The target is the mitochondrial Cx9C motif-containing protein 4 from leotiomyceta: MVSRANTSAWNAADSPQGVKDDLKTDPPCHSRACAIQDCLQKSNYSEDKCRSQVDALYECCNEFYKQNGDSASTVSCPKVSLLRLKMKQRAQGL

The starting binder is a 120-residue nanobody (VHH): EVQLVESGGGLVQPGGSLTLSCAASGSTDDILTMAWYRQAPGKKRELVAGILLTGYTSYMDSVKGRFTISRDNAKNSVYLQMNSLRAEDTAVYYCAAGVLRGRGKSVRYWGQGTLVTVSS

In silico complex, binder last:
């Protein structure tokens, strides 16, 4: 069945395809920060349930720093050193 | 570890205003969320307003347009500006901070609470 939808499991290796568009917002990565807030509201601030949205933000932020350098900033993103630690941990399944 | 110290509670007449403050110390870089909760006598604690590390905010419906959550990153502080206060806003208000690490459960830290009384 070629048409069977891939039931996604969140993995560090594959991220949403919309990163380029999300970098063009003001501030960069704004939509992914909004997605975390929407998830927190729906889950009564159960942060564990919003891990995938947090991971998606980190991916956008990683691309932001790649394109703009480590001394750039956006209010949507953590400091580059913390971001890199979190991305490494996720790649290792931590 | 995160420590939270609240202030600003008190007695106010209906229609009045108060500003609650919450100062955070310790591992504040790990904080994902800050929020204000409240608990009236005989009722469950409820989320009043929240703010994400990015500055994005949310509010319960009954306080929208009357309350404003904000933060001052230089002071590691979060504020709740409460305007047009009503008797039903009477409660103990708690500041909370949520920390989410790369794995494991989130950790929530709580302040001691500050009493807000709205009475005619």
């Amino acid at each position: 069945m070629v048409s069977r939808a891939n039931t996604s499991a969140w993995n560090a290796a594959d991220s949403p395809q919309g990163v380029k568009d999300d970098l063009k917002t003001d501030p960069p990565c704004h939509s992914r920060a909004c997605a975390i807030q929407d998830c927190l509201q729906k889950s009564n601030y159960s942060e564990d349930k919003c891990r995938s949205q947090v991971d998606a933000l980190y991916e956008c932020c990683n691309e932001f720093y790649k394109q703009n350098g480590d001394s750039a900033s956006t209010v949507s993103c953590p400091k580059v050193s913390l971001l890199r630690l979190k991305m490494k941990q996720r790649a290792q399944g931590l | 570890e995160v420590q939270l110290v609240e202030s600003g509670g008190g007695l106010v007449q209906p229609g009045g205003s108060l500003t609650l403050s919450c100062a955070a110390s310790g591992s504040t870089d790990d904080i994902l969320t800050m929020a204000w909760y409240r608990q009236a006598p005989g009722k469950k604690r409820e989320l009043v307003a929240g703010i994400l590390l990015t500055g994005y905010t949310s509010y319960m419906d009954s306080v929208k347009g009357r309350f404003t959550i904000s933060r001052d990153n230089a002071k590691n502080s979060v504020y709740l500006q409460m305007n047009s206060l009503r008797a039903e806003d009477t409660a103990v208000y708690y500041c909370a901070a949520g920390v989410l690490r790369g794995r494991g459960k989130s950790v929530r830290y709580w302040g001691q609470g500050t009493l807000v009384t709205v009475s005619s």

The site is largely helical. It includes the target stretch from H30 to Q41, the loop bearing Y45, the charged residues E47, D48 and R51, and surfaces around S76 and the C-terminal L94. Numbering is sequential along each chain and follows no antibody scheme. All structures are models, and every effect on binding is predicted from them rather than measured. Each variant is built on, and compared with, the best design so far, called the incumbent.

## Variant 1: Y56L/S58N

In CDR2, Y56 hydrogen-bonds to target H30 and lies against A33 and Q37, while binder S58 hydrogen-bonds to target Y45. Computed binding is unaltered by Y56L/S58N, and the starting design stays. L56 meets target A33, C34 and Q37, and N58 bonds to target Q41. Both mutations may be neutral, or their effects may cancel.

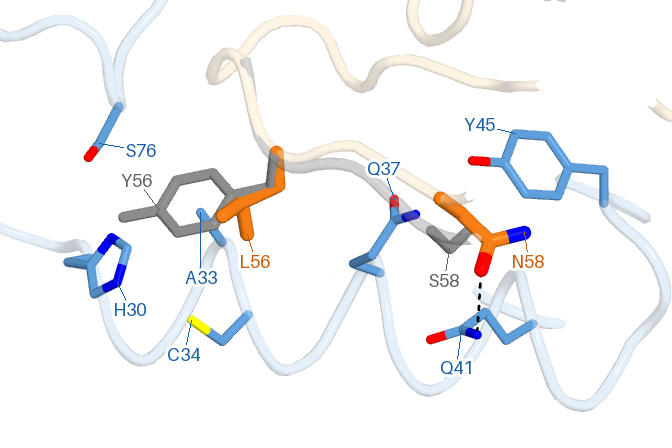
Y56L/S58N near target H30, Q37, Q41 and Y45, with old side chains gray, new ones orange and target residues blue. Here and below, any dashes link polar atoms that lie close in one sampled model; the description keeps to bonds found in a majority of the models.

## Variant 2: R101D

R101 in CDR3 forms a backbone hydrogen bond with target R51. After R101D, the binder is predicted to hold on about as tightly as the incumbent, which is retained. D101 only grazes target L94, and binder G104 also loses its bond to R51, suggesting that these bonds are dispensable.

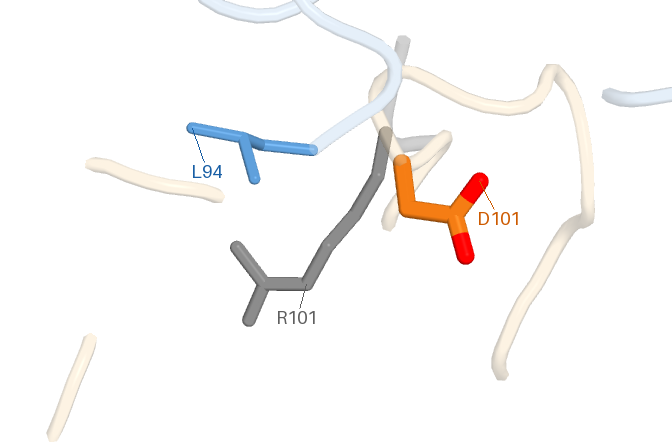
R101D beside target L94, with the old binder laid onto the new pose.

## Variant 3: G98H/R103I

In CDR3, G98 lightly brushes target E47, and R103 rests on target L94. Predicted recognition is far poorer in G98H/R103I, which is discarded. The binder cannot be placed reliably, so contacts offer no explanation, and neither mutation can be singled out.

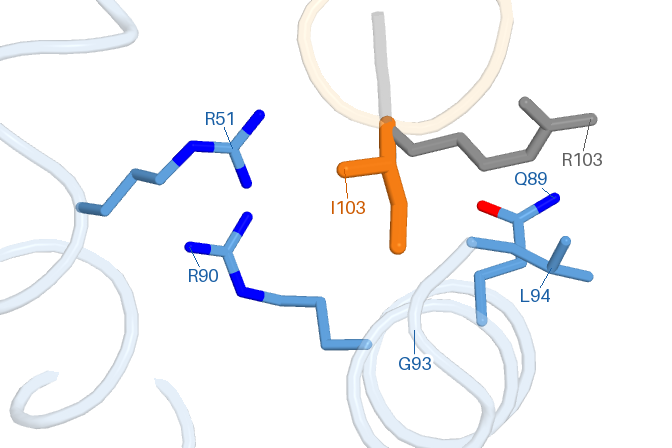
R103I with target R51, Q89, R90, G93 and L94.

## Variant 4: L53F/T57P

In CDR2, L53 has no consistent partner, and T57 scarcely reaches target Q37. The predicted effect of L53F/T57P on affinity is strongly beneficial, making this the incumbent. F53 nestles against target L57, C77 and P78, while P57 remains marginal. Binder L100 and S106 gain hydrogen bonds to target K86 and D48, respectively. The larger ring plausibly covers a nonpolar patch that leucine misses, although this pair does not isolate its contribution.

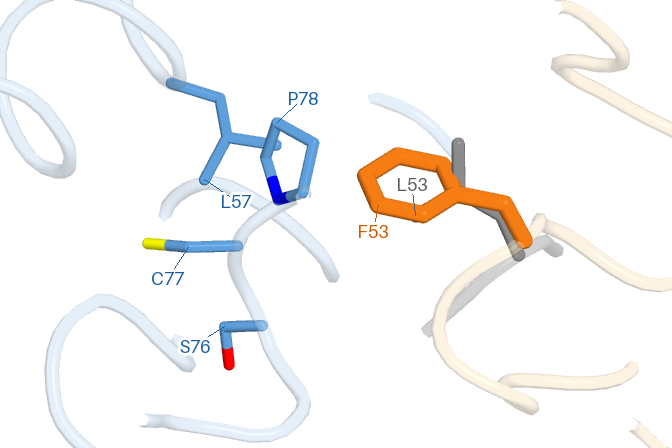
L53F with target L57, S76, C77 and P78.

## Variant 5: F53V/R103Q

Binder F53 occupies that patch, while R103 contacts target G93 and L94. The model estimates that F53V/R103Q diminishes binding, so it is set aside. Q103 keeps both neighbours and bonds to the G93 backbone, but V53 finds no stable contact. Loss of the ring is the likelier cause, though both mutations may contribute.

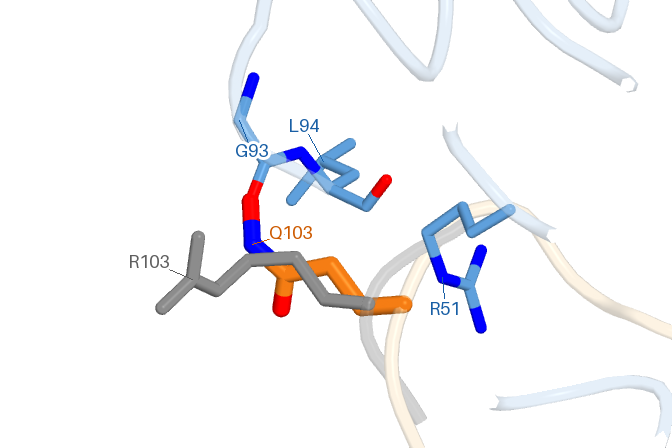
R103Q with target R51, G93 and L94.

## Variant 6: G50Y

G50 in CDR2 makes a backbone hydrogen bond to target Y45. In the model, G50Y appears to compromise binding, and glycine stays. Y50 lies against target L40 and Y45, both of which binder T33 ceases to contact. The added bulk probably displaces packing that already suits this surface.

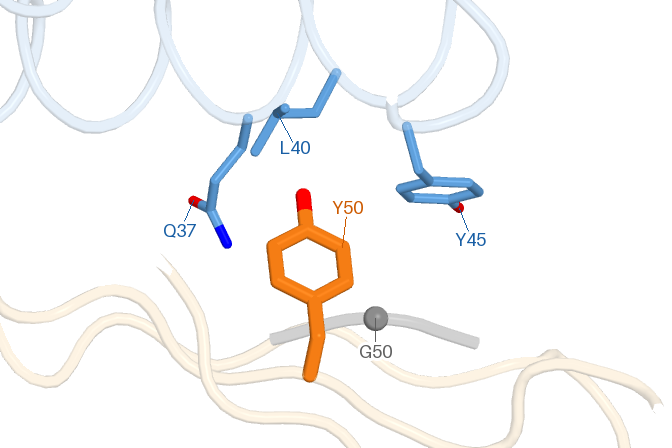
G50Y with target Q37, L40 and Y45.

## Variant 7: K105S

K105 in CDR3 only skims target D48 and R51. Computed binding is unchanged for K105S, and the incumbent stands. Serine is equally peripheral, suggesting that the lysine's charge contributes little.

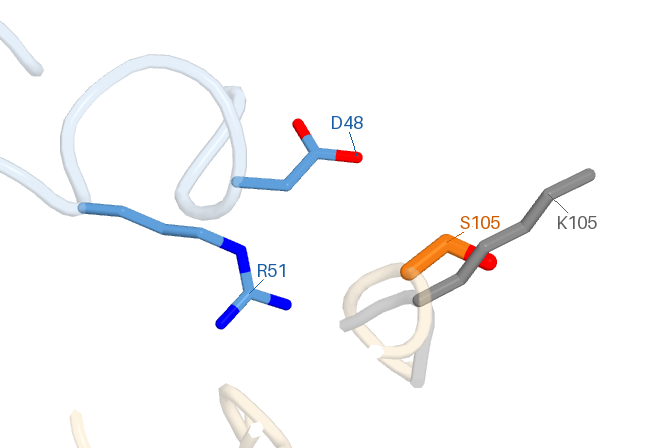
K105S with target D48 and R51.

## Variant 8: R108K

R108 in CDR3 forms a salt bridge with target E47 and a hydrogen bond to the backbone of target Y45. After R108K, the binder is predicted to hold on more tightly, and the mutation is carried forward. Lysine preserves the positive charge and both interactions, so the contacts do not explain the gain.

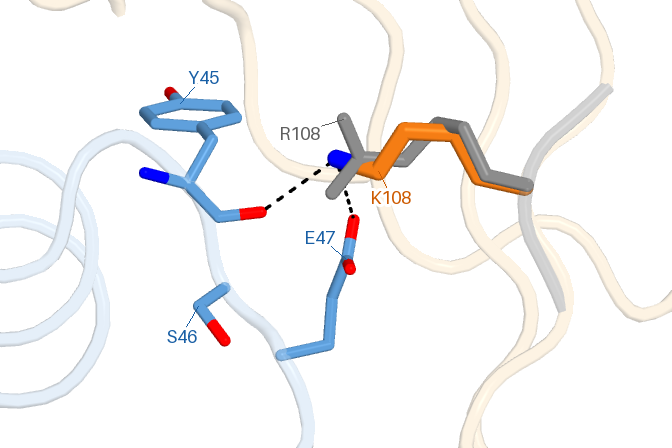
R108K with target Y45, S46 and E47.

## Variant 9: R101Y

Binder R101 has its backbone bond to target R51. Modelled recognition is far poorer in R101Y, which is dropped. Y101 contacts target Q89 and L94 and makes a backbone bond to target E47, while binder L32 loses its packing against E47 and T33 its hydrogen bond. Since aspartate is tolerated here, the damage probably comes from the ring rearranging the interface rather than from removing arginine.

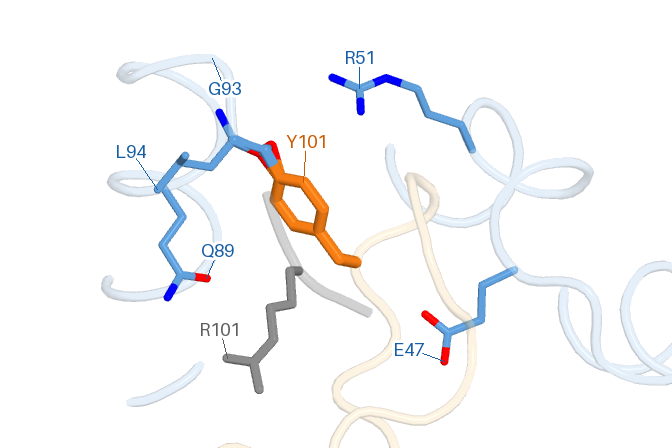
R101Y with target E47, R51, Q89 and L94.

## Variant 10: Y56P

Binder Y56 engages target H30, A33 and Q37. The expected effect of Y56P on affinity is detrimental, and it is not kept. P56 retains only Q37, with which binder L52 and P57 lose interactions. Proline probably covers too little of the helix and may distort CDR2.

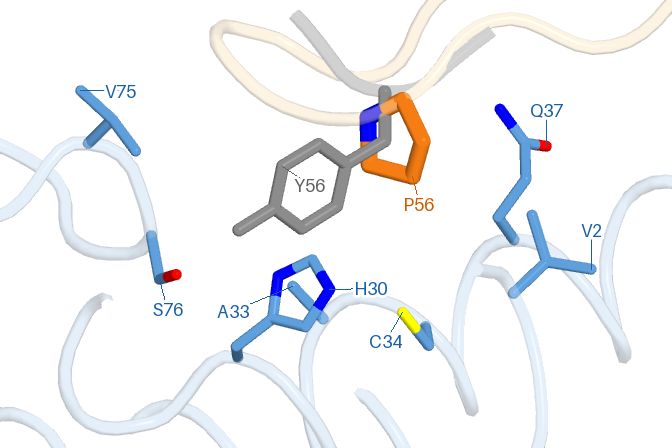
Y56P with target H30, A33, C34 and Q37.

## Variant 11: G98K/K108W

Binder G98 sits at the edge of target E47, while K108 pairs with that glutamate and bonds to target Y45. The model estimates that G98K/K108W greatly diminishes binding, leaving the incumbent in place. No dependable arrangement emerges. Tryptophan cannot form the salt bridge, and lysine may crowd position 98, but their effects are not separable.

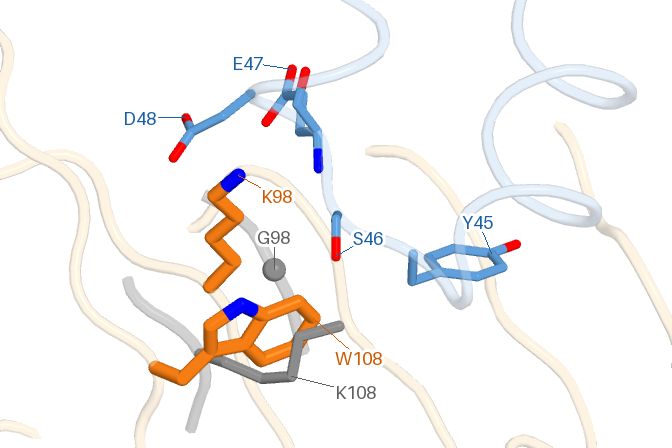
G98K/K108W with target Y45, S46, E47 and D48.

## Variant 12: T33Q/A35K

In CDR1, T33 contacts target L40 and Y45 and hydrogen-bonds to E47, while binder A35 rests on Y45. T33Q/A35K appears to compromise modelled binding severely and is rejected. K35 gains a salt bridge to E47, but Q33 makes only glancing contact, and binder G50 and I51 lose their backbone bonds to Y45. Longer side chains seem to disrupt a close fit, at a cost the new charge pair cannot repay.

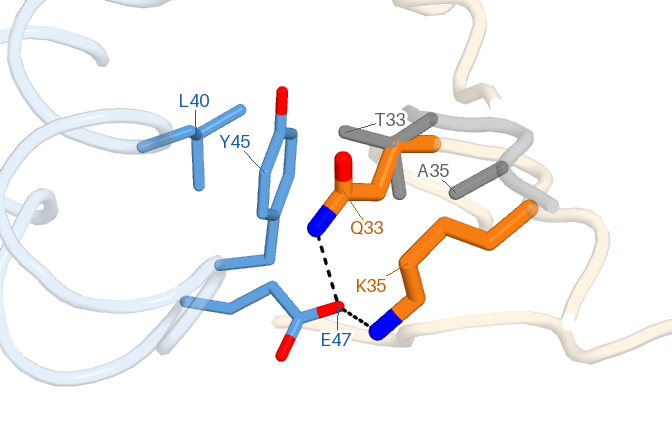
T33Q/A35K with target L40, Y45 and E47.

## Variant 13: L32N/G98A

L32 in CDR1 leans on target E47 and V54, and binder G98 grazes E47. Computed binding is far weaker for L32N/G98A, which is not retained. Its placement is too uncertain to assign contacts. Polar asparagine may suit V54 poorly, or position 98 may not accept even a methyl group.

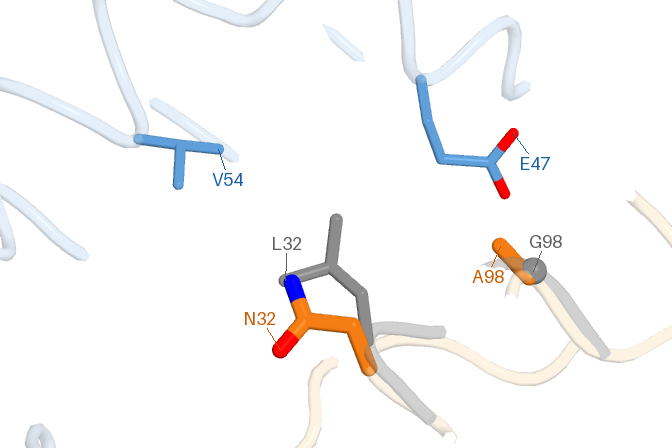
L32N/G98A laid onto the earlier design's pose, with target E47 and V54.

## Variant 14: I51L/Y56P

Binder I51 makes a backbone bond to target Y45, and Y56 spans target H30, A33 and Q37. After I51L/Y56P, the binder is predicted to hold on more loosely, so the incumbent remains. L51 preserves its bond, whereas P56 keeps only a backbone bond to Q37. The resemblance to Y56P alone points to proline as the cause.

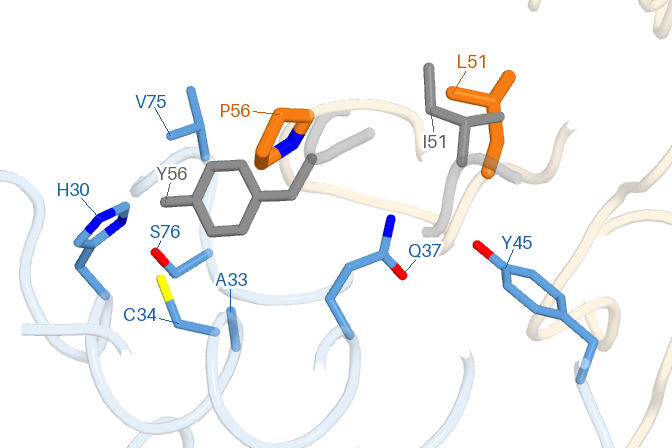
I51L/Y56P with target H30, A33, Q37 and Y45.

## Variant 15: T54S

T54 in CDR2 rests against target S76. Predicted recognition is intact in T54S, which does not displace the incumbent. S54 only brushes target A33, V75 and S76, so the threonine methyl group seems to add little here.

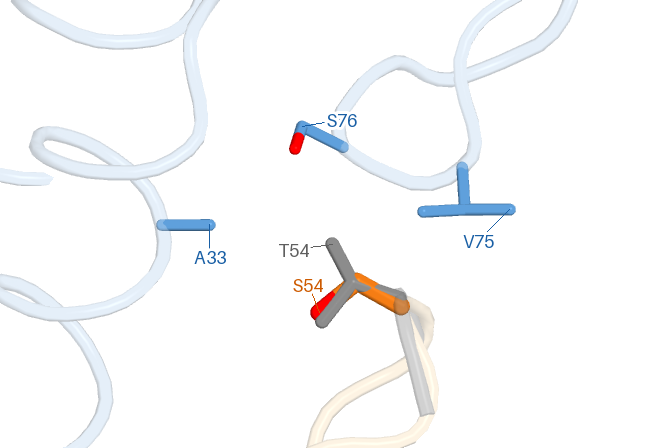
T54S with target A33, V75 and S76.

## Variant 16: Y56L

Binder Y56 hydrogen-bonds to target H30 and also contacts A33 and Q37. The predicted effect of Y56L on affinity is beneficial, and it joins the incumbent. L56 gives up H30 but lies across target A33, C34 and Q37, keeping the backbone bond to Q37. Binder T54 and S58 gain contacts with A33 and Q37, respectively. A compact nonpolar side chain probably fits this helix better. The neutral result of Y56L/S58N may reflect either S58N or the different background.

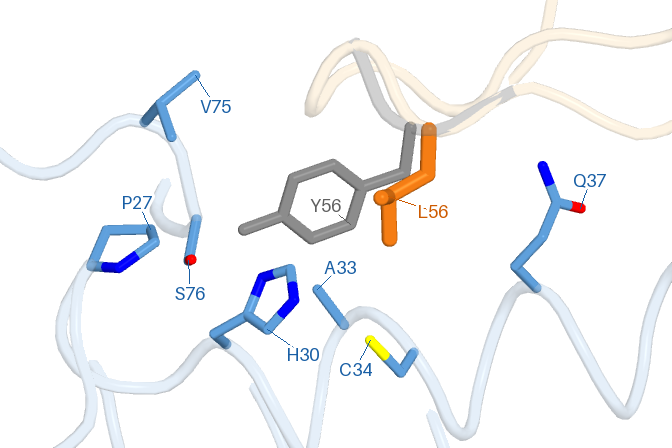
Y56L with target H30, A33, C34 and Q37.

## Variant 17: D30G

D30 in CDR1 hardly reaches target L82 and K86. The model estimates that D30G does not change binding, and aspartate stays. Glycine makes no lasting contact, consistent with a position at the rim of the interface.

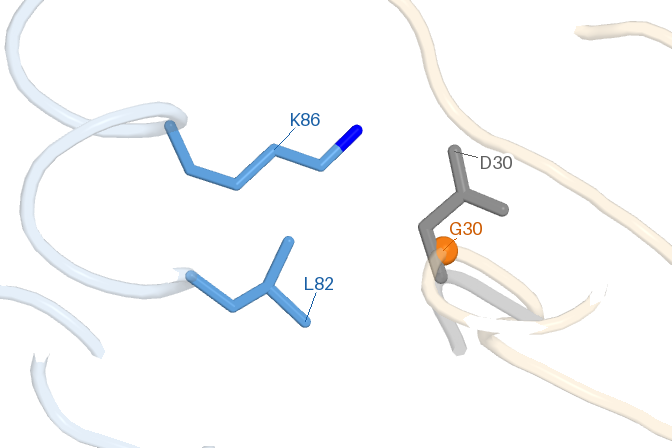
D30G with target L82 and K86.

## Variant 18: G104Q

G104 in CDR3 makes a backbone bond to target R51. G104Q appears neutral for predicted binding and is not adopted. Q104 keeps the bond and reaches target L94, while binder R101 loses its bond to R51, possibly an even trade.

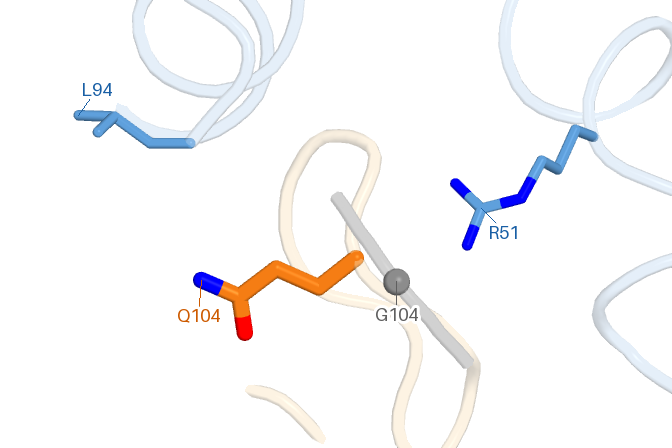
G104Q with target R51 and L94.

## Variant 19: P57S

In the incumbent, P57 has a backbone bond to target Q37. Computed binding is unaltered by P57S, and proline is retained. S57 only grazes Q37. Proline thus seems dispensable, supporting the inference that F53 supplies most of the gain from L53F/T57P.

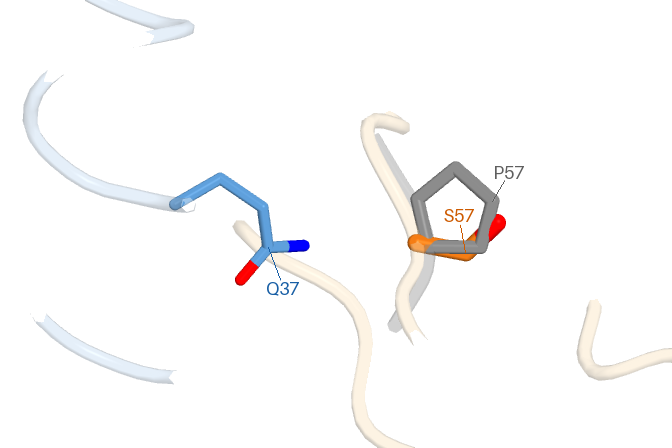
P57S with target Q37.

## The final design and the target's preferences

The best design carries L53F/Y56L/T57P/R108K, has a confidently modelled interface, and is predicted to bind far better than the start: EVQLVESGGGLVQPGGSLTLSCAASGSTDDILTMAWYRQAPGKKRELVAGILFTGLPSYMDSVKGRFTISRDNAKNSVYLQMNSLRAEDTAVYYCAAGVLRGRGKSVKYWGQGTLVTVSS

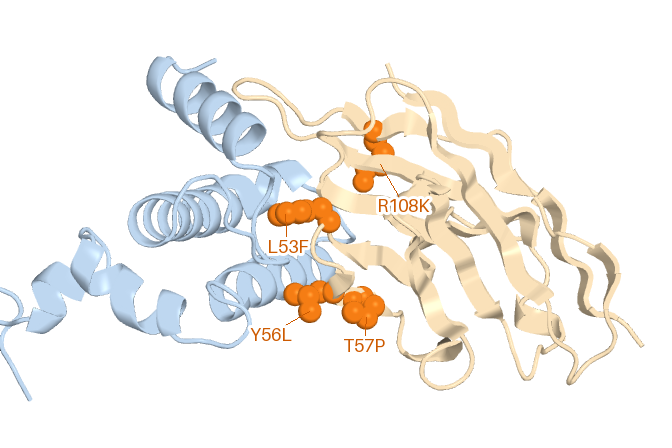
The final complex, with the target pale blue, the binder pale orange and side chains that differ from the start as orange spheres.

The predictions favor nonpolar coverage by CDR2: an aromatic ring at binder position 53 against target L57, C77 and P78, and leucine at 56 against target A33, C34 and Q37. Around target Y45 and E47, they favor keeping the binder's small T33, A35 and G50, its hydrophobic L32, and a positive charge at 108, where lysine outperforms arginine. Binder positions 30, 54, 57, 104 and 105 tolerate the substitutions tried.

They disfavor proline at 56, tyrosine at 101, and added bulk beside target Y45, even when it brings new contacts. Glycine is the prudent choice at binder position 98, although every replacement comes with a second mutation that could explain the predicted loss.